Designing a minibinder against a haloarchaeal DUF4397 domain-containing protein

The target is a DUF4397 domain-containing protein from Haloarculaceae, and the binder is a 75-residue minibinder.

Target sequence: MADSTLLRIGHCCPDAPNVDVSVDGTTRFEEVEYATLSDYATVDSGDHEVAIAPAGSVATVVETTVTLSPDAAYTVLATGLITDIEATALRDDSSEIPPNVAHVRLVHTSPDAPSISLDVGETSSVAEAVDFREASEYRPVEAGTYDLSFRPTDRGRVDFELDGITFDGGTAYSAIALGQLEAGTFAAVVEADAVELVAPEE

Starting binder sequence: QPARTIYFAFWNPRTDRSYSLSVPRGRRGGRAAVRREFQRLLEQLRGSRDPADQRIYRLIRRLLRRFLRRYRRRR

The two are predicted to dock like this:
């Protein structure tokens, strides 16, 4: 009995080079680029040692143990600046989403931003005051096309808008805030989660 | 596979502008669409003298190169 799970890696370290990620001493993800998420890889369920290193190097900068449940999906993010990189592990959940609804969460990986809130369209607040290295719960949003607003919660007006995002029904999404406010590199990436778990049967 | 769009946005705090693009993930033939989408934004930014726009420009160029390499998978 070989239970399996899905694992993908995201690179959210704005001043770090590309990274390689190994699982139990074997490199499984190579040259992961800043501001990108890898494809999901199938790994065994259970406890695994995940190690992050600069691409092409054996010098690990982060080592952590992640516990992966069977038939599940996980995203492990390299977060922080090069001097303080951590692995932030998230469970991705695309299960039991009605066909007319998407589930959306905010993931805050911008190391110099205060807590961040996320609005979807004019009427939906999906996440409120999420701290660095945290993710909100998934919230339901009707399927459709929206403008998103990422709002750092300090006293300055910093509305970061992303126009024309289509959320498909039955799908979970992560809206990831990343980059640095002071350097002028604040950015966002929105990508579907755990699509492979809900792929239709033949 | 309609659910595989990746959205990016970048913000310039000096001009209070954002720049956004979308790319298909993993679709056959998506390399040309990825190139067009990135090049549109790169042309928009290339002439700017704003330092934050130039940092955004360089990041987008780096992302384009990496997306194009990733989509060169063997068949």
């Amino acid at each position: 009995m070989a239970d399996s799970t899905l694992l993908r890696i995201g690179h959210c370290c704005p001043d770090a080079p590309n990274v390689d990620v190994s699982v139990d001493g074997t490199t499984r993800f190579e040259e992961v680029e800043y501001a990108t998420l890898s494809d999901y890889a199938t790994v065994d369920s259970g406890d695994h040692e995940v190690a992050i290193a600069p691409a092409g190097s054996v010098a690990t900068v982060v080592e952590t143990t992640v516990t992966l449940s069977p038939d599940a999906a996980y995203t492990v993010l390299a977060t922080g600046l090069i001097t303080d990189i951590e692995a932030t592990a998230l469970r991705d959940d695309s299960s039991e989403i009605p066909p007319n609804v998407a589930h959306v969460r905010l993931v805050h990986t911008s190391p110099d931003a205060p807590s961040i809130s996320l609005d979807v369209g004019e009427t939906s607040s999906v996440a409120e005051a999420v701290d660095f290295r945290e993710a909100s719960e998934y919230r339901p949003v009707e399927a459709g096309t929206y403008d998103l607003s990422f709002r750092p919660t300090d006293r300055g007006r910093v509305d970061f808008e992303l126009d024309g995002i289509t959320f498909d029904g039955g799908t979970a999404y992560s809206a990831i805030a990343l980059g640095q406010l002071e350097a002028g590199t604040f950015a966002a990436v929105v990508e579907a989660d755990a699509v492979e778990l809900v792929a239709p049967e033949e | 596979q309609p659910a595989r769009t990746i959205y990016f946005a970048f913000w310039n705090p000096r001009t209070d502008r954002s720049y956004s693009l979308s790319v298909p993930r993993g679709r056959r033939g998506g390399r040309a669409a990825v190139r067009r989408e990135f090049q549109r934004l790169l042309e928009q930014l290339r002439g700017s003298r704003d330092p934050a726009d130039q940092r955004i420009y360089r990041l987008i160029r780096r992302l384009l190169r990496r997306f194009l390499r990733r989509y060169r998978r063997r068949r």

Every structure and every binding outcome described here comes from computational prediction; nothing was measured in the laboratory.

The first mutant carries Trp11Ile/Arg55Ile, and its predicted affinity decreases sharply, so the starting design remains the parent. In the parent, Trp11 sits on the binder's first strand and lies against target residues Val158, Phe160, Leu181 and Phe186. Isoleucine keeps the backbone pairing with target Phe186 but touches only Phe160 and Phe186. On the second helix, Arg55 gives up a side-chain hydrogen bond to the backbone of target Ala183, while contact with target Thr185 survives. A likely reason is that isoleucine is smaller than tryptophan and has no aromatic ring to offer this greasy patch, though the pair does not show how much each substitution costs.

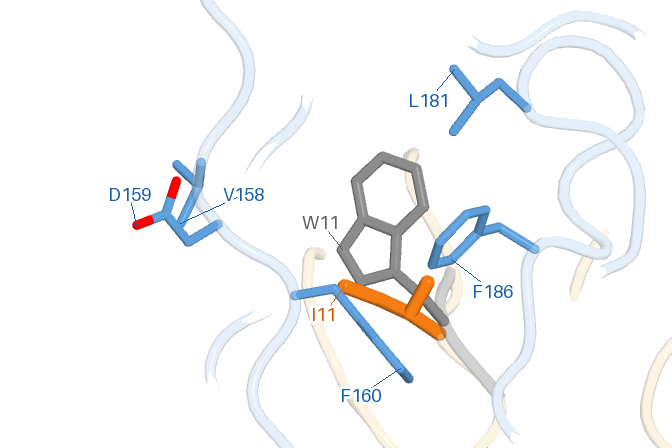
Close-up of Trp11Ile, old side chain gray and new one orange, with target residues Val158, Asp159, Phe160, Leu181 and Phe186 in blue. In every panel, a dashed line is a polar contact in that particular model; the text counts only contacts that most of the models share.

The next mutant, Ala9Arg, also shows a large decrease in predicted affinity, and the parent is unchanged. Ala9 is in the middle of the first strand, where its small side chain rests on target Phe160 and Leu162 and its backbone pairs with target Ala188. The model cannot place the arginine with any confidence, so its contacts cannot be read. Probably a long, charged side chain is poorly suited to a spot lined by phenylalanine and leucine.

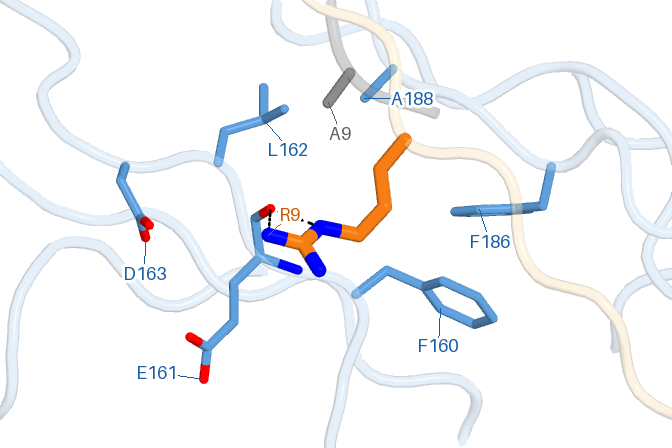
Close-up of Ala9Arg, old side chain gray and new one orange, with target residues Phe160, Glu161, Leu162, Asp163, Phe186 and Ala188 in blue.

Pro13Val comes next, in the loop just after the first strand. Predicted affinity increases, and this mutant becomes the new parent. Pro13 touches only target Gly184. Val13 keeps that contact, adds one with target Phe160 and forms a backbone-to-backbone hydrogen bond with Gly184. Nearby, binder Ala52 now reaches Gly184 too, although Arg25 loses its hydrogen bond to the backbone of target Leu37. The gain plausibly reflects the backbone: proline's ring limits its hydrogen bonding, and valine lifts that limit while staying nonpolar.

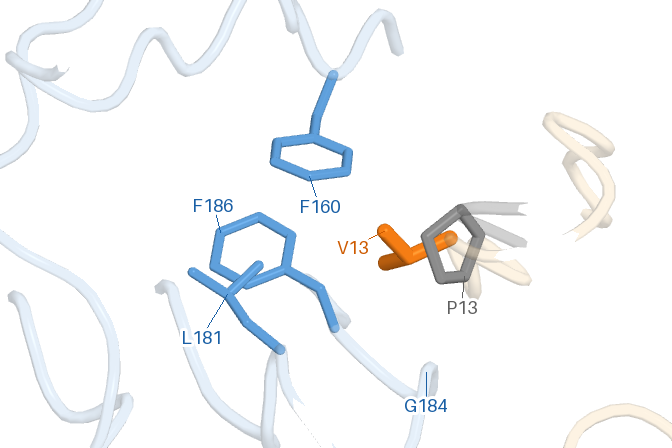
Close-up of Pro13Val, old side chain gray and new one orange, with target residues Phe160, Leu181, Gly184 and Phe186 in blue.

With Val13 in place, the next mutant combines Leu59Tyr/Arg74Lys. Predicted affinity stays about level, and neither substitution is kept. On the second helix, Leu59 lies against target Tyr34; Tyr59 does the same and adds a side-chain hydrogen bond to the backbone of target Pro14. Near the binder's end, Arg74 has a salt bridge with target Asp39 that Lys74 does not hold steadily. Elsewhere, Arg62 loses its salt bridge with target Glu33 and Arg66 its hydrogen bond to the backbone of target Glu31. The new polar contact may simply be offset by these losses.

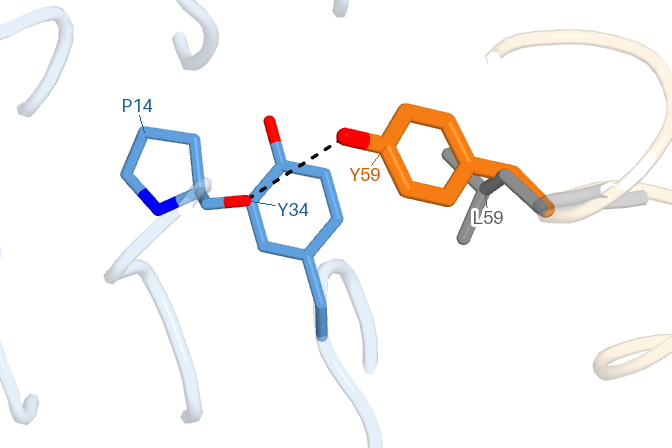
Close-up of Leu59Tyr, old side chain gray and new one orange, with target residues Pro14 and Tyr34 in blue.

Ala9Leu/Asn12Gln returns to the first strand, and its predicted affinity falls steeply; the Val13 parent stands. Leu9 actually touches more of the target than Ala9 does, reaching Phe160, Leu162, Ile165 and Ala188 where alanine meets only Leu162, and the backbone pairing with Ala188 holds. Residue 12 grazes target Gly184 before and after. Meanwhile Val13 loses its backbone hydrogen bond with Gly184. Leucine has the right polarity, so its size is the likelier problem, as if the extra bulk fits only at the expense of its surroundings. The glutamine was not tested separately, however.

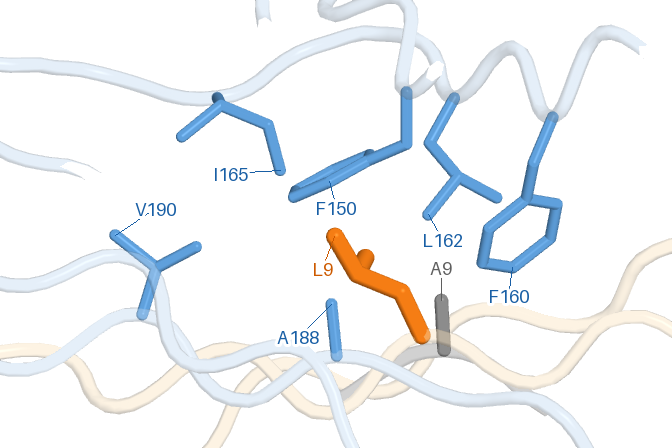
Close-up of Ala9Leu, old side chain gray and new one orange, with target residues Phe150, Phe160, Leu162, Ile165, Ala188 and Val190 in blue.

In the Phe8Met/Phe10Met mutant, predicted affinity is essentially unchanged, and the parent keeps both phenylalanines. These residues are also on the first strand. Met8 still lies against target Val189, as Phe8 does, while Met10 makes only light contact with target Phe186 and Ala187, where Phe10 sits firmly on Ala187. Methionine is nonpolar and flexible, which may be why it can stand in for phenylalanine here.

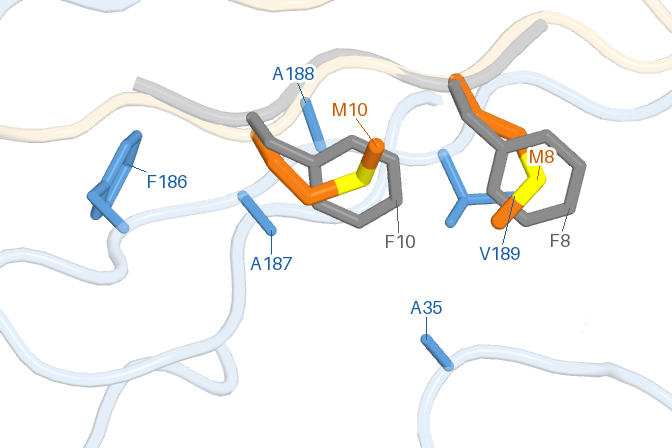
Close-up of Phe8Met and Phe10Met, old side chains gray and new ones orange, with target residues Ala35, Phe186, Ala187, Ala188 and Val189 in blue.

Ser18Thr/Arg66Tyr pairs a substitution on the second strand with one on the second helix. Predicted affinity increases, and both substitutions join Val13 in the parent. Ser18 has no lasting contact with the target, and Thr18 only brushes Glu161. Arg66 hydrogen-bonds to the backbone of target Glu31 and lies against Glu33; Tyr66 gives up the hydrogen bond, stays against Glu33 and adds Thr36. Arg25 also regains its hydrogen bond to the backbone of target Leu37. Tyrosine's ring offers a broad surface that may suit this spot, but the two substitutions were never separated, so the credit cannot be assigned.

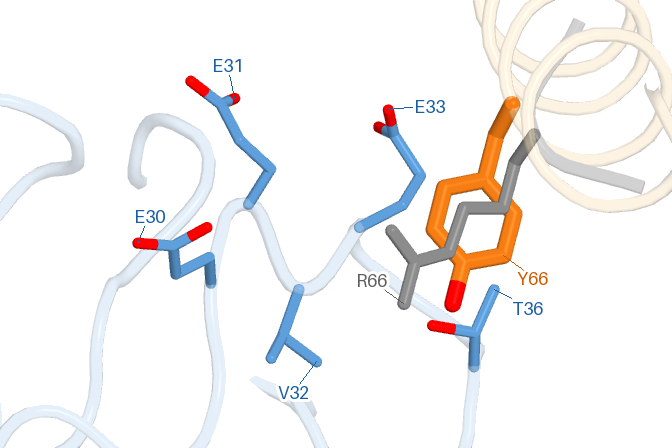
Close-up of Arg66Tyr, old side chain gray and new one orange, with target residues Glu30, Glu31, Val32, Glu33 and Thr36 in blue.

Ser20Gln, on the second strand, leaves predicted affinity about where it was, so the parent retains Ser20. The serine just grazes target Leu162, whereas the glutamine rests on it and hydrogen-bonds to the backbone of target Asp163. At the same time, Trp11 shifts, losing target Phe150 and Glu161, including a hydrogen bond to the backbone of Glu161, and touching Val158 instead. Gains at the new side chain may be cancelled by that change at the tryptophan.

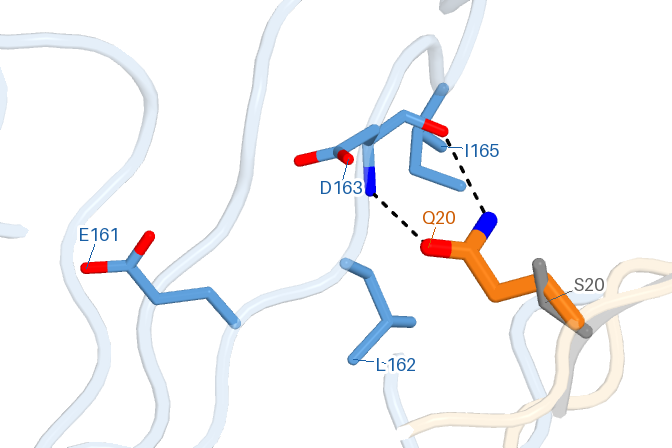
Close-up of Ser20Gln, old side chain gray and new one orange, with target residues Glu161, Leu162, Asp163 and Ile165 in blue.

For Pro2Arg/Phe8Thr, predicted affinity again hardly moves, and the parent is retained. Pro2, in the loop at the binder's start, lightly touches target Asp168, Thr171 and Val195; Arg2 is left with a light touch on Asp168 alone. Thr8 only skims target Ala188 and Val189, where Phe8 sits against Val189. Both positions contribute modestly to begin with, which may explain the small effect.

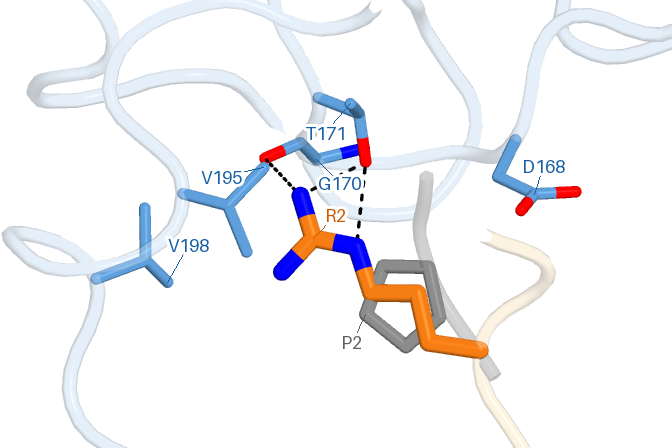
Close-up of Pro2Arg, old side chain gray and new one orange, with target residues Asp168, Gly170, Thr171, Val195 and Val198 in blue.

Phe8Leu/Ile56Gly gives a decrease in predicted affinity, and neither substitution is carried forward. Leu8 keeps the contact with target Val189. Ile56, on the second helix, lightly touches target Gly184 and Thr185, and Gly56 has no steady contact at all. Trp11 again trades Phe150 and Glu161 for Val158, but the same shift accompanies the neutral Ser20Gln, so it does not account for the loss. Glycine lacks a side chain and tends to loosen helices, making it the more suspect partner, though this mutant alone cannot prove it.

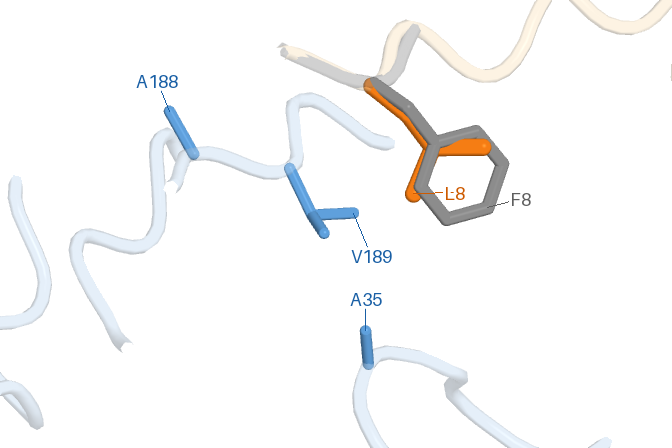
Close-up of Phe8Leu, old side chain gray and new one orange, with target residues Ala35, Ala188 and Val189 in blue.

Phe8Thr on its own yields nearly the same predicted affinity as the parent, which stays in place. As in the earlier double mutant, Thr8 makes only glancing contact with target Ala188 and Val189. Threonine is smaller and more polar than phenylalanine, so the result suggests that this position does not depend heavily on a large aromatic side chain.

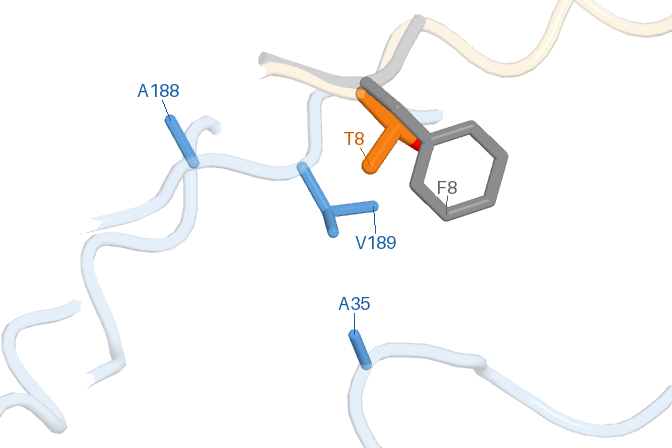
Close-up of Phe8Thr, old side chain gray and new one orange, with target residues Ala35, Ala188 and Val189 in blue.

With Pro24Leu, at the second strand, no real change in predicted affinity appears, and the parent keeps its proline. Neither residue has a steady contact with the target. A side chain so far from the partner would be expected to matter little to binding directly.

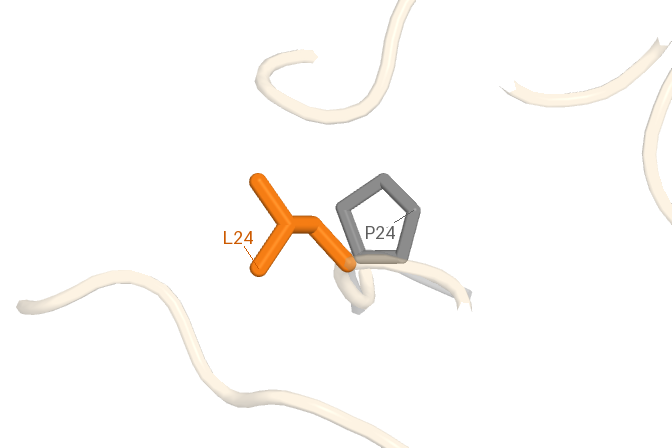
Close-up of Pro24Leu, old side chain gray and new one orange, with no target residue close enough to be drawn.

Arg4Val/Ile6Asn alters the start of the binder, and predicted affinity decreases; the parent is not replaced. Arg4 brushes target Val195, and Val4 brushes both Ala192 and Val195. Ile6 lies against target Glu191, and Asn6 does so too while adding a hydrogen bond to it. Arg25 loses its hydrogen bond to the backbone of target Leu37. On paper the local contacts look no poorer, so they do not explain the decrease, and the pair does not reveal which substitution is responsible.

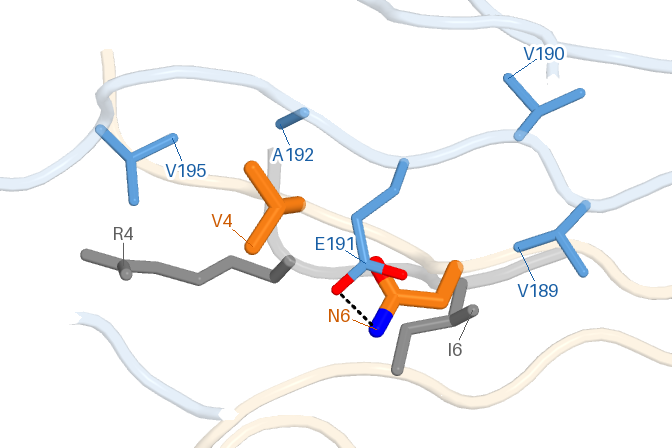
Close-up of Arg4Val and Ile6Asn, old side chains gray and new ones orange, with target residues Val189, Val190, Glu191, Ala192 and Val195 in blue.

In Phe10Trp/Arg55Val, predicted affinity comes out much as before, leaving the parent unaltered. Trp10 keeps to target Ala187, just as Phe10 does. Val55 still touches target Thr185 but loses Arg55's contact with Ala183 and the side-chain hydrogen bond to that residue's backbone. One aromatic replacing another may preserve what position 10 provides, and the hydrogen bond from Arg55 seems dispensable, at least in this combination.

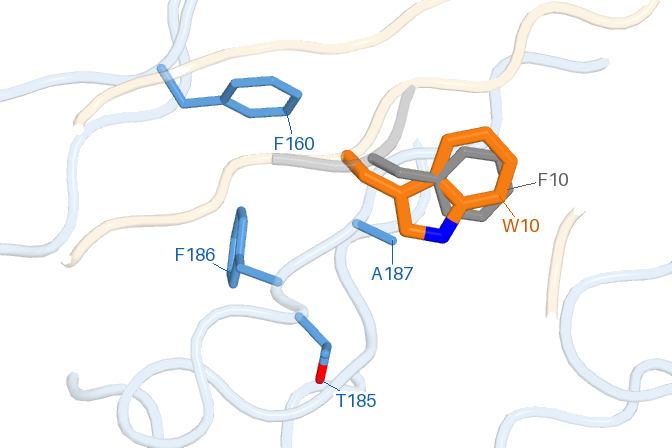
Close-up of Phe10Trp, old side chain gray and new one orange, with target residues Phe160, Thr185, Phe186 and Ala187 in blue.

Ile6Trp produces a large decrease in predicted affinity, and the parent keeps Ile6. Yet the tryptophan gathers contacts: it touches target Thr36, Leu37 and Glu191 and hydrogen-bonds to Glu191, where isoleucine only lies against Glu191. Arg4 even gains a salt bridge with Glu191. The contacts therefore do not explain the result; the sheer size of tryptophan is a possible cause, if the site cannot take it without strain.

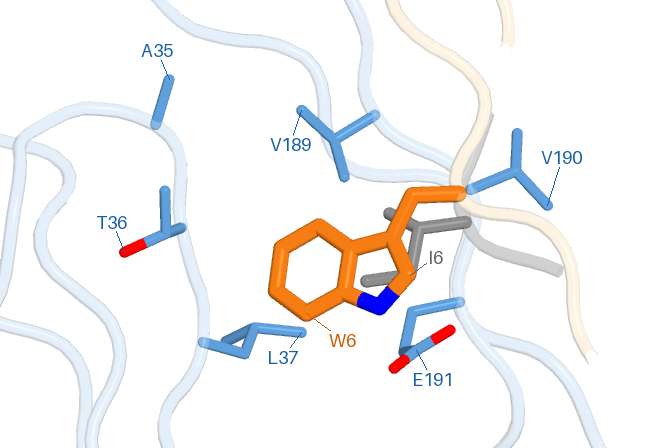
Close-up of Ile6Trp, old side chain gray and new one orange, with target residues Ala35, Thr36, Leu37, Val189, Val190 and Glu191 in blue.

Ala9Gly/Ser20Gln holds predicted affinity roughly constant, and the parent carries on as before. Gly9 loses the side-chain contact with target Leu162 but keeps the backbone pairing with Ala188. Gln20 again rests on Leu162 and hydrogen-bonds to the backbone of Asp163. Glycine is even smaller than alanine, so its tolerance here fits the idea that position 9 needs little bulk, although the glutamine could be masking a small cost.

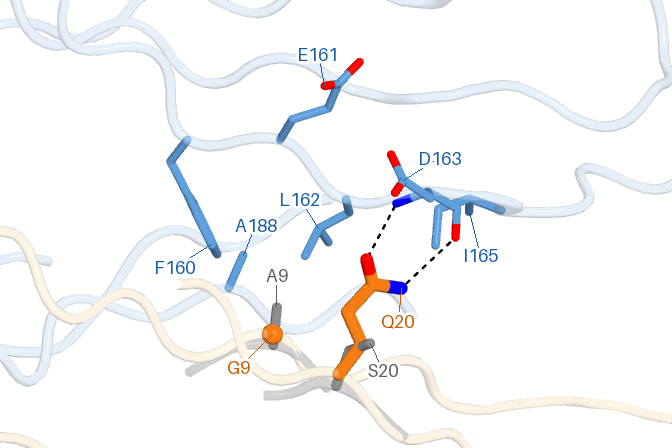
Close-up of Ala9Gly and Ser20Gln, old side chains gray and new ones orange, with target residues Phe160, Glu161, Leu162, Asp163, Ile165 and Ala188 in blue.

Ile6Thr leaves predicted affinity about the same, and the parent is not changed. Thr6 stays against target Glu191 and adds a hydrogen bond to it, while Arg25 loses its hydrogen bond to the backbone of Leu37. Threonine is compact and can bond with a charged neighbor, which may balance what isoleucine's greasier side chain provides.

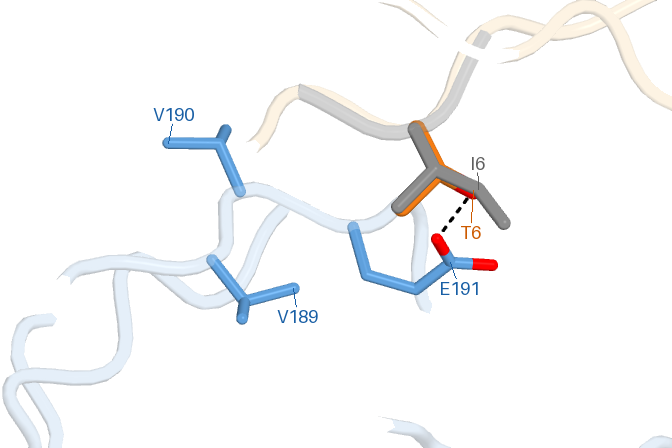
Close-up of Ile6Thr, old side chain gray and new one orange, with target residues Val189, Val190 and Glu191 in blue.

The best design overall is therefore the parent carrying Pro13Val, Ser18Thr and Arg66Tyr, with a higher predicted affinity than the starting binder.

Final binder sequence: QPARTIYFAFWNVRTDRTYSLSVPRGRRGGRAAVRREFQRLLEQLRGSRDPADQRIYRLIRRLLRYFLRRYRRRR

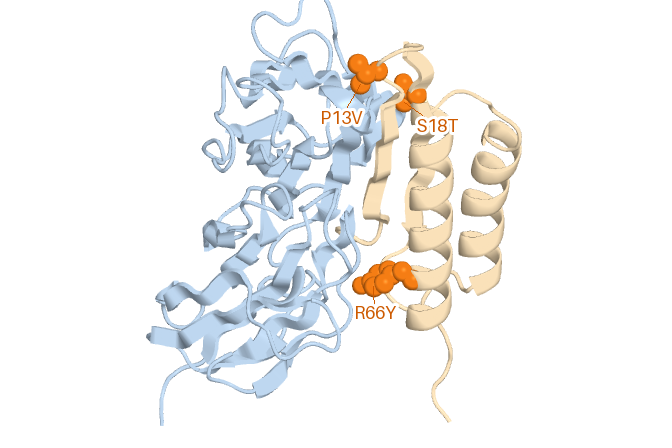
The whole final complex, target pale blue and binder pale orange, with the side chains that differ from the start shown as orange spheres.

Taken together, the predictions favor a binder whose first strand pairs with the target's strand around Phe186 to Val190. On that strand, position 11 appears to want a large aromatic side chain to cover Phe160 and Phe186, though its replacement was tested only alongside a change at Arg55. Position 9 wants something very small: alanine serves, glycine is tolerated in company with Gln20, and arginine or, in a pair, leucine goes with a steep loss. Position 6 accepts compact isoleucine or threonine beside Glu191, but not tryptophan. Positions 8 and 10 are more forgiving, so they are reasonable places to vary other properties. At position 13, valine is favored over proline, with a backbone hydrogen bond to Gly184 as the probable benefit.

Around this core, the target presents acidic residues that suit positive charge. In the final model, binder Arg25 bridges Asp39 and Glu191, Arg62 bridges Glu33, and Arg70 bridges Asp39; none of these three was itself tested. Tyrosine at position 66 lies against Glu33 and Thr36 and came with an improvement, shared with Thr18. The predictions advise against bulk or charge at position 9, tryptophan at position 6 and, more tentatively, glycine at position 56. They also caution against counting contacts as proof of progress: Leu9 and Trp6 both touch more of the target, yet their mutants are predicted to bind far less well.